A methionine on a loop, with a lysine beside it, was the most distinctive feature of this site on a VOC domain-containing protein from Chloroflexota. The starting 90-residue minibinder surrounded it with hydrophobic side chains.

Target sequence: MPVLGISYVAVWSKNLAANRHVFANVLELPISYEDENIVVFETDGAQLVLQRATGADEHLDGTIQFGFHVTELEEVTRALIEAGQTIELDREELGMKQRVTVLRLSSGQSVEFIGE

Starting binder: SSNRRFLLLVISFKYLITKYGKKVTLISSDDDSETYEIKEDDNESLIIHLTNNKLVIYNYDKEDDEMTEIEDVDFTKKQIDSFKKLLKIN

Computed backbone of the complex, before any changes:
């Protein structure tokens, strides 16, 4: 199974500034991008993303999203389907020959698989 | 939602360059824009055109001599600058 690893972890919070302080100032993680709604930290192999949960995204406060990078999205998607899993998005095009399959876990969380 | 497109493209470029070892070549540059090429194989390339507020990506098919637009997205200057830094990693 060609899963390479977690590509990102996104933490949603109404209080972006407090979370930014923890990771950027206390833990001294390097910021690769930021604006008023998002802070992106580079880690070895994955991005840690802090996102502001306001407006249309307010309901995401306190949640975590994540995804995996895969080398063979066709194989991963077929394996999930054969295992009877719920597929929220099936090999949807993202551009740059990348596609995404979104798995809906029985607990209600969405997990992304991104690849060619 | 606009941040999702930005993050997915950053993730995609990072993987092409660092994990798959694709080489990025600057093929033109002027005051208002930069254009990069990433060769995917002997026949196909991604052509990445960046202005101060827009990213456009084409697929170039060498055998057919054909350019196909696959991305055309408005981004802030800060987002564009982030893409430029990423494309200059190697």

All structures here were predictions, and computation, not experiment, decided whether a change strengthened, weakened or maintained binding.

That methionine, the target's Met96, sat between the binder's first helix and its sheet. The same helix lay across the target's strands, meeting Tyr8, Ile38, Val49 and Leu94, while the second helix covered target Tyr33. Each candidate was made from the best design so far, called the working design, and compared with it.

## Candidate 1: N3G/Y20S

With N3G/Y20S, both in the first helix, computed binding stayed about level. Binder Asn3 had only grazed target Asp35, Asn37, Ile38 and Gln51, and binder Tyr20 had brushed target Leu4 and Thr71. Neither smaller replacement kept a steady contact, suggesting that the originals contributed little. The starting sequence remained the working design.

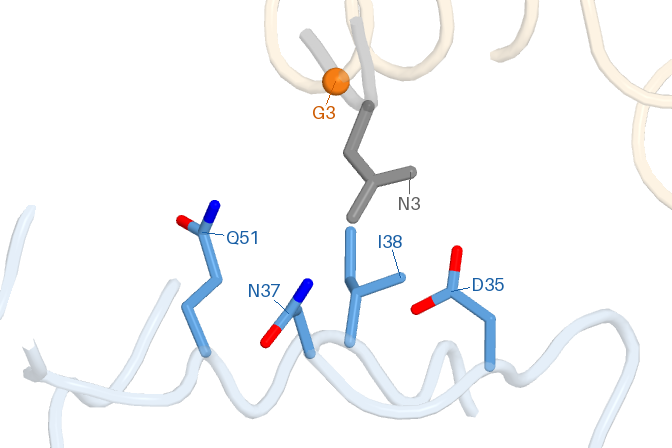
N3G near target Asp35, Asn37, Ile38 and Gln51, with the old side chain gray, the new one orange and target residues blue. Throughout, dashed lines are the polar contacts of just the one model drawn; the text goes by what most predictions agree on, which may be fewer bonds.

## Candidate 2: Y15S/Q79D

Y15S/Q79D, one substitution in each helix, was predicted to weaken binding and was dropped. Binder Tyr15 had rested against target Leu4 and His69, and binder Gln79 against target Tyr33. The variant could not be placed reliably, so its contacts were unknown. Losing an aromatic surface or putting a charge beside Tyr33 could each have been costly.

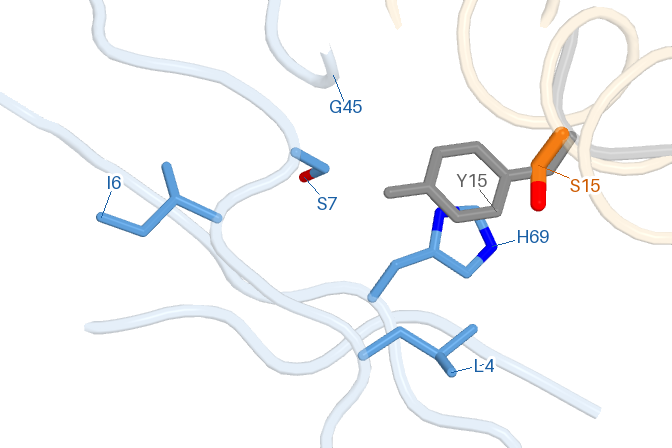
Y15S laid onto the earlier design's pose, near target Leu4, Ser7 and His69.

## Candidate 3: R5L/L46F

Computed binding went up with R5L/L46F. In the first helix, Arg5 had lacked a steady partner, whereas Leu5 lightly touched target Leu94. On the binder's third strand, Phe46 took over leucine's contact with target Met96; aromatic rings often suit methionine's polarizable sulfur. Binder Arg4 also gained a salt bridge to target Glu92. Either substitution could have been responsible, and both entered the working design.

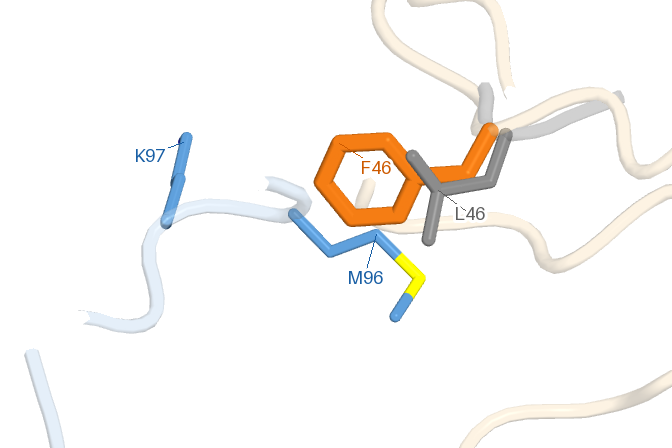
L46F beside target Met96 and Lys97.

## Candidate 4: N3W/Q79V

N3W/Q79V was inferior by the score and was not kept. Binder Trp3 leaned on target Ile38, which asparagine had only skimmed, and binder Val79 retained the contact with target Tyr33. These contacts did not explain the decline, though valine's poor helix propensity may have mattered.

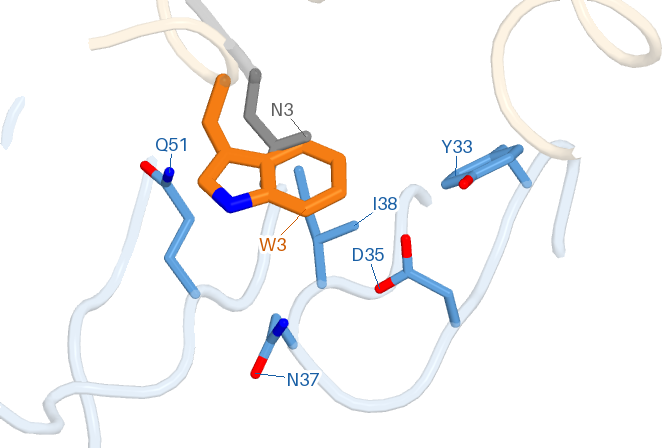
N3W among target Tyr33, Asp35, Asn37, Ile38 and Gln51.

## Candidate 5: N3T/E71H

The pair N3T/E71H was expected to help. Binder Thr3 remained peripheral, close to target Ile38 and Gln51. On the binder's fifth strand, Glu71 had hardly reached target Leu94 and Gly95, but His71 lay against Leu94 and hydrogen-bonded to its backbone. A ring that can also donate a hydrogen bond plausibly suited this exposed strand, although its effect was not isolated. Both substitutions were carried forward.

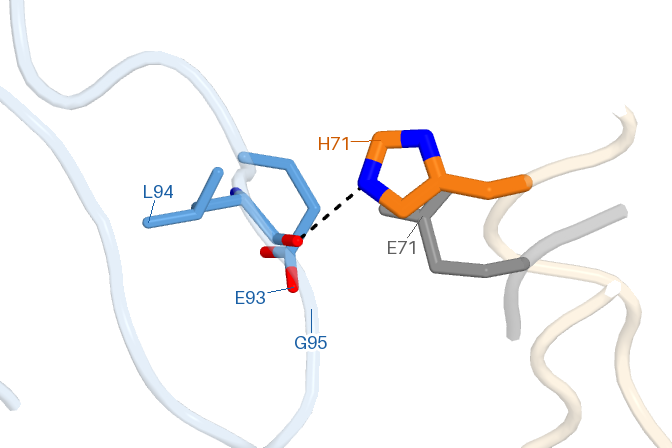
E71H alongside target Glu93, Leu94 and Gly95.

## Candidate 6: L8Y/K78R

Computed binding went down with L8Y/K78R. In the first helix, Tyr8 kept leucine's contacts with target Leu94 and Ile114 and added a hydrogen bond to target Glu112. In the second, Arg78 preserved lysine's hold on target Tyr33 and the Glu34 backbone while also reaching Asp35. However, binder Arg4 lost target Glu92 and binder Leu9 lost target Leu94, so the larger side chains may have unsettled their neighbors. The pair was discarded.

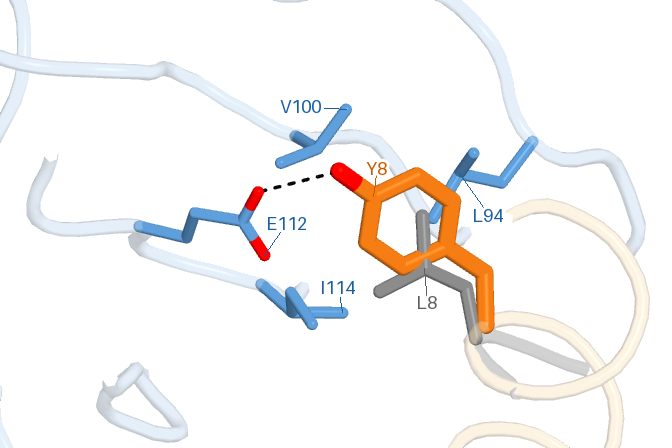
L8Y facing target Leu94, Val100, Glu112 and Ile114.

## Candidate 7: Y15K/I70K

Y15K/I70K was predicted to weaken binding sharply and was rejected. Binder Tyr15 had covered target Leu4 and His69, while Ile70, on the fifth strand, had met target Gly95. No trustworthy arrangement of the complex emerged. This echoed candidate 2 and hinted that the tyrosine ring mattered, though both variants carried a second substitution.

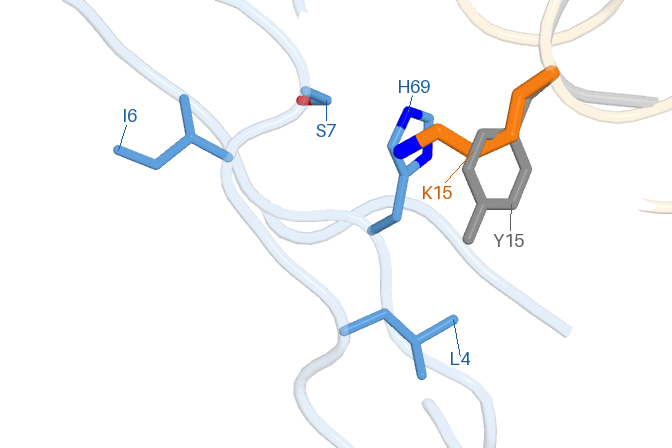
Y15K superposed on the earlier design's pose, near target Leu4, Ile6, Ser7 and His69.

## Candidate 8: L16E/Y20F

The first-helix pair L16E/Y20F was expected to hurt, so the working design stood. Binder Glu16 still touched target Met96, as leucine had, and gained a hydrogen bond to target Gln98, but it brought a negative charge near target Glu116. Repulsion, along with a carboxylate beside the methionine, may have outweighed that bond. Binder Phe20 retained only a faint contact with Glu116.

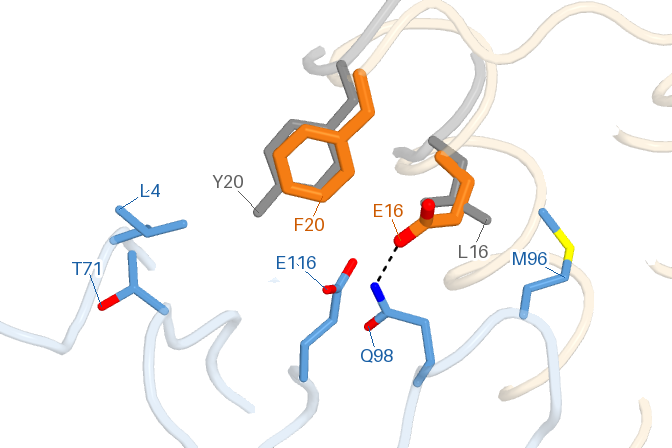
L16E and Y20F with target Leu4, Thr71, Met96, Gln98 and Glu116.

## Candidate 9: L7F/Y20F

L7F/Y20F, also in the first helix, came out inferior by the score and was set aside. Binder Phe7 kept leucine's contacts with target Tyr8 and Val49 and extended to Val40, while binder Phe20 again stayed marginal. Elsewhere, binder Phe46 lost target Lys97. The ring at position 7 may have been too bulky, but Y20F, shared with the previous candidate, could not be excluded.

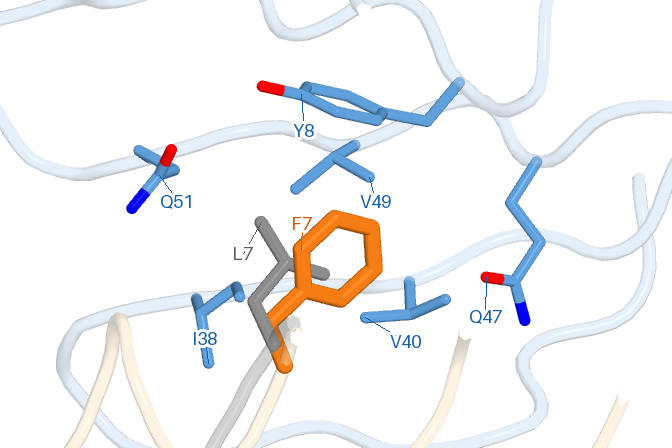
L7F over target Tyr8, Ile38, Val40 and Val49.

## Candidate 10: L7S/I57L

Computed binding fell steeply with L7S/I57L, and neither substitution was kept. Binder Leu7 had sat against target Tyr8 and Val49, and Ile57, on the fourth strand, against target Met96. The variant's placement was too uncertain to interpret. Serine would leave a hydrophobic patch poorly covered, making it the likelier culprit, although leucine's different branching could also have disturbed the fit around Met96.

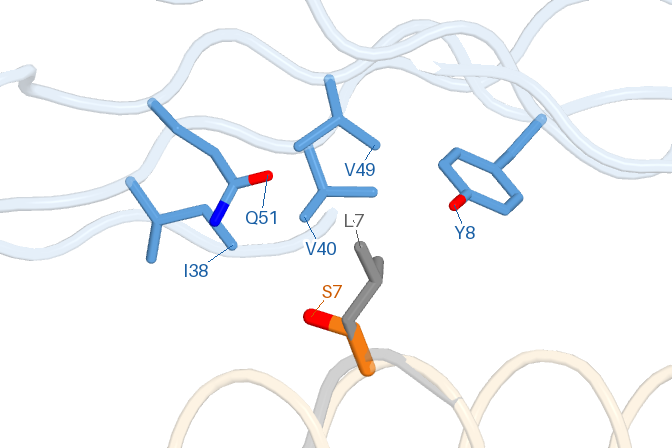
L7S mapped onto the earlier design's pose, near target Tyr8, Ile38 and Val49.

## Candidate 11: L5R/I70L

L5R/I70L was predicted to weaken binding and went no further. Restoring arginine at binder position 5 traded a light touch on target Leu94 for one on Glu92. Binder Leu70 gave up isoleucine's contact with target Gly95 and only skimmed Glu93 and Met96. Binder Leu9 also slipped off target Leu94, suggesting a looser fit along this stretch.

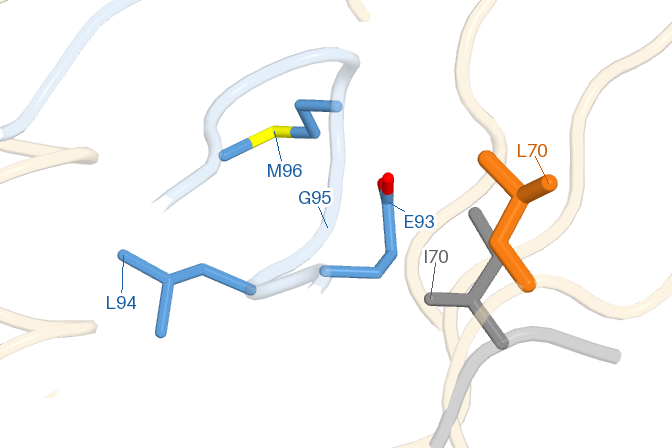
I70L next to target Glu93, Leu94, Gly95 and Met96.

## Candidate 12: L9A/E44I

By the score, L9A/E44I was far inferior. In the first helix, Ala9 scarcely reached target Leu94, which leucine had covered. On the third strand, Ile44 made no lasting contact, whereas glutamate had formed a salt bridge with target Lys97. Hydrophobic cover and charge pairing disappeared together, so their costs could not be separated. The working design was unchanged.

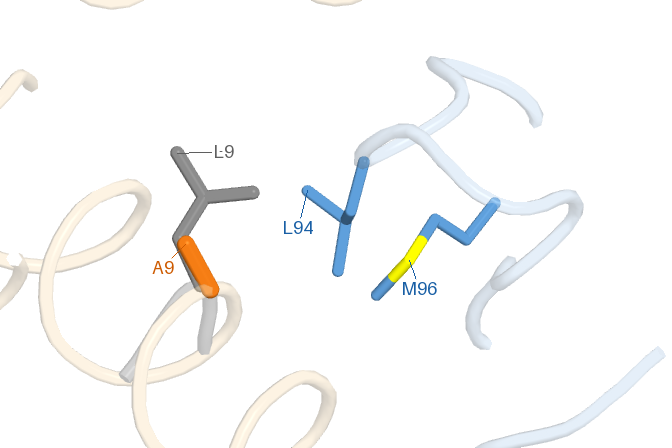
L9A opposite target Leu94 and Met96.

## Candidate 13: L9M/I70D

L9M/I70D was predicted to strengthen binding. Binder Met9 maintained the contact with target Leu94, while binder Asp70 exchanged isoleucine's contact with target Gly95 for a hydrogen bond to the Met96 backbone. A short carboxylate is a good acceptor for an exposed loop amide, which may explain part of the gain. Binder Ser12 also formed a hydrogen bond to target Gln98, although binder Arg4 lost its bridge to target Glu92. Both substitutions joined the working design.

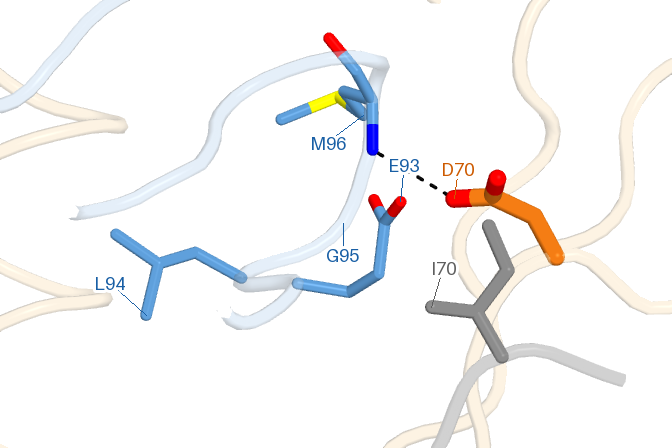
I70D beside target Glu93, Leu94, Gly95 and Met96.

## Candidate 14: K14H/D70S

With K14H/D70S, computed binding went down. In the first helix, Lys14 had formed a salt bridge with target Glu42, but the shorter, mostly neutral histidine only brushed Glu42 and Gln47. Binder Ser70 lost aspartate's hydrogen bond to the target's Met96 backbone. Either loss could have accounted for the decline, and the pair was dropped.

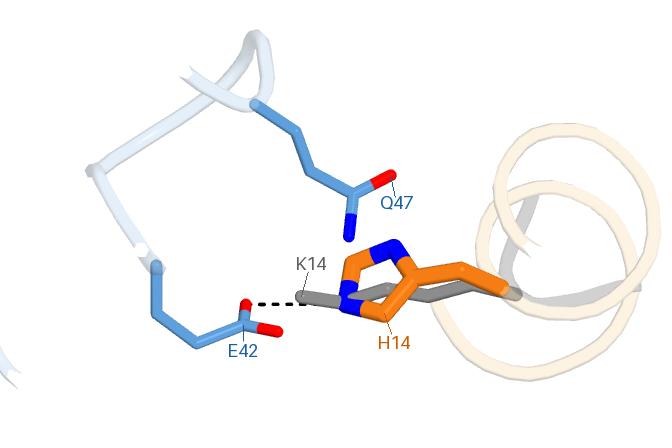
K14H near target Glu42 and Gln47.

## Candidate 15: F6Y/L7Q

The adjacent first-helix substitutions F6Y/L7Q were expected to hurt and were not adopted. Binder Phe6 had lain against target Tyr33, whereas Tyr6 met target Ile38 and hydrogen-bonded to Asp35. Binder Gln7 left leucine's partners, target Ile38 and Val49, for Trp12 and Gln51. Binder Ser12 also lost target Gln98. The helix appeared to have shifted, perhaps because glutamine suited the hydrophobic patch poorly.

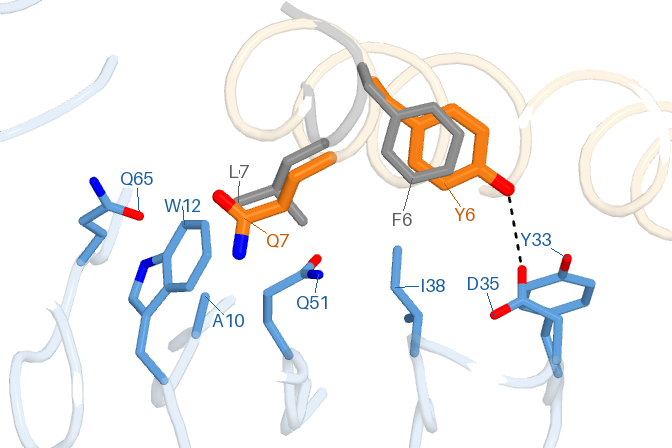
F6Y and L7Q, with the old binder laid onto the new pose, near target Trp12, Tyr33, Asp35, Ile38 and Gln51.

## Candidate 16: R4Q/K14R

R4Q/K14R, again in the first helix, left computed binding essentially unchanged. Binder Gln4 replaced arginine's salt bridge to target Glu112 with a hydrogen bond to target Gln51, while binder Arg14 preserved the bridge to target Glu42. Both exchanges seemed tolerable, unless their effects cancelled. The working design stayed as it was.

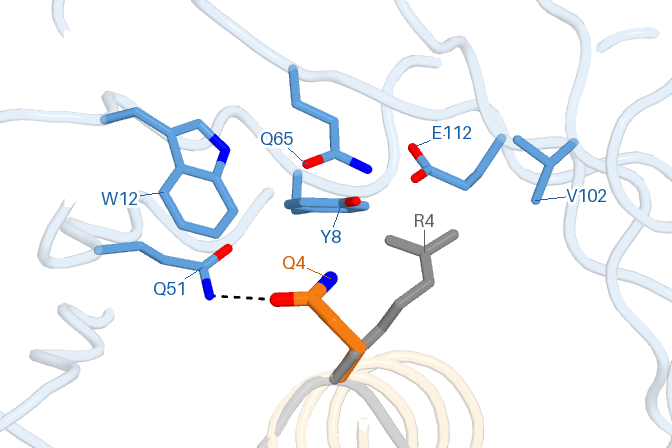
R4Q near target Tyr8, Gln51, Gln65 and Glu112.

## The final design and the target's preferences

Candidate 13 was the best overall, carrying N3T/R5L/L9M/L46F/I70D/E71H. It was far superior to the start by the score, and its interface was predicted with confidence.

Final binder: SSTRLFLLMVISFKYLITKYGKKVTLISSDDDSETYEIKEDDNESFIIHLTNNKLVIYNYDKEDDEMTEDHDVDFTKKQIDSFKKLLKIN

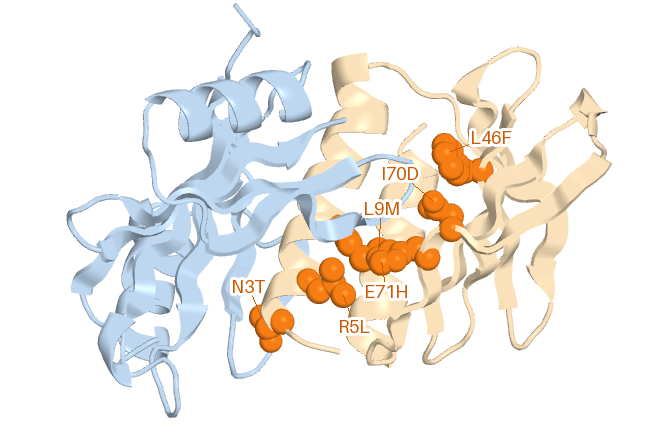
The whole final complex, with the target pale blue, the binder pale orange and side chains that differ from the start as orange spheres.

The predictions favored a hydrophobic pocket around target Met96, built from binder Phe13, Leu16, Ile38, Phe46, Ile48 and Ile57. They also favored polar partners for the nearby target backbone, with aspartate at binder position 70 and histidine at 71, the latter also covering target Leu94.

Along the first helix, the preferred side chains were medium-sized and nonpolar: Leu7 against target Ile38 and Val49, and Leu8 and Met9 against target Leu94. The best design also kept aromatic Tyr15 at target His69, and Phe6 with the second helix around target Tyr33. Complementary charges completed the interface, with lysine or arginine at binder position 14 for target Glu42 and glutamate at 44 for target Lys97.

Since substitutions came in pairs, these preferences remained inferences. The predictions argued against bulky rings at binder positions 7 and 8, polar residues at 7, shrinking position 9, removing the ring at 15, and placing an acid at 16 near target Glu116. Extra contacts alone did not guarantee better computed binding.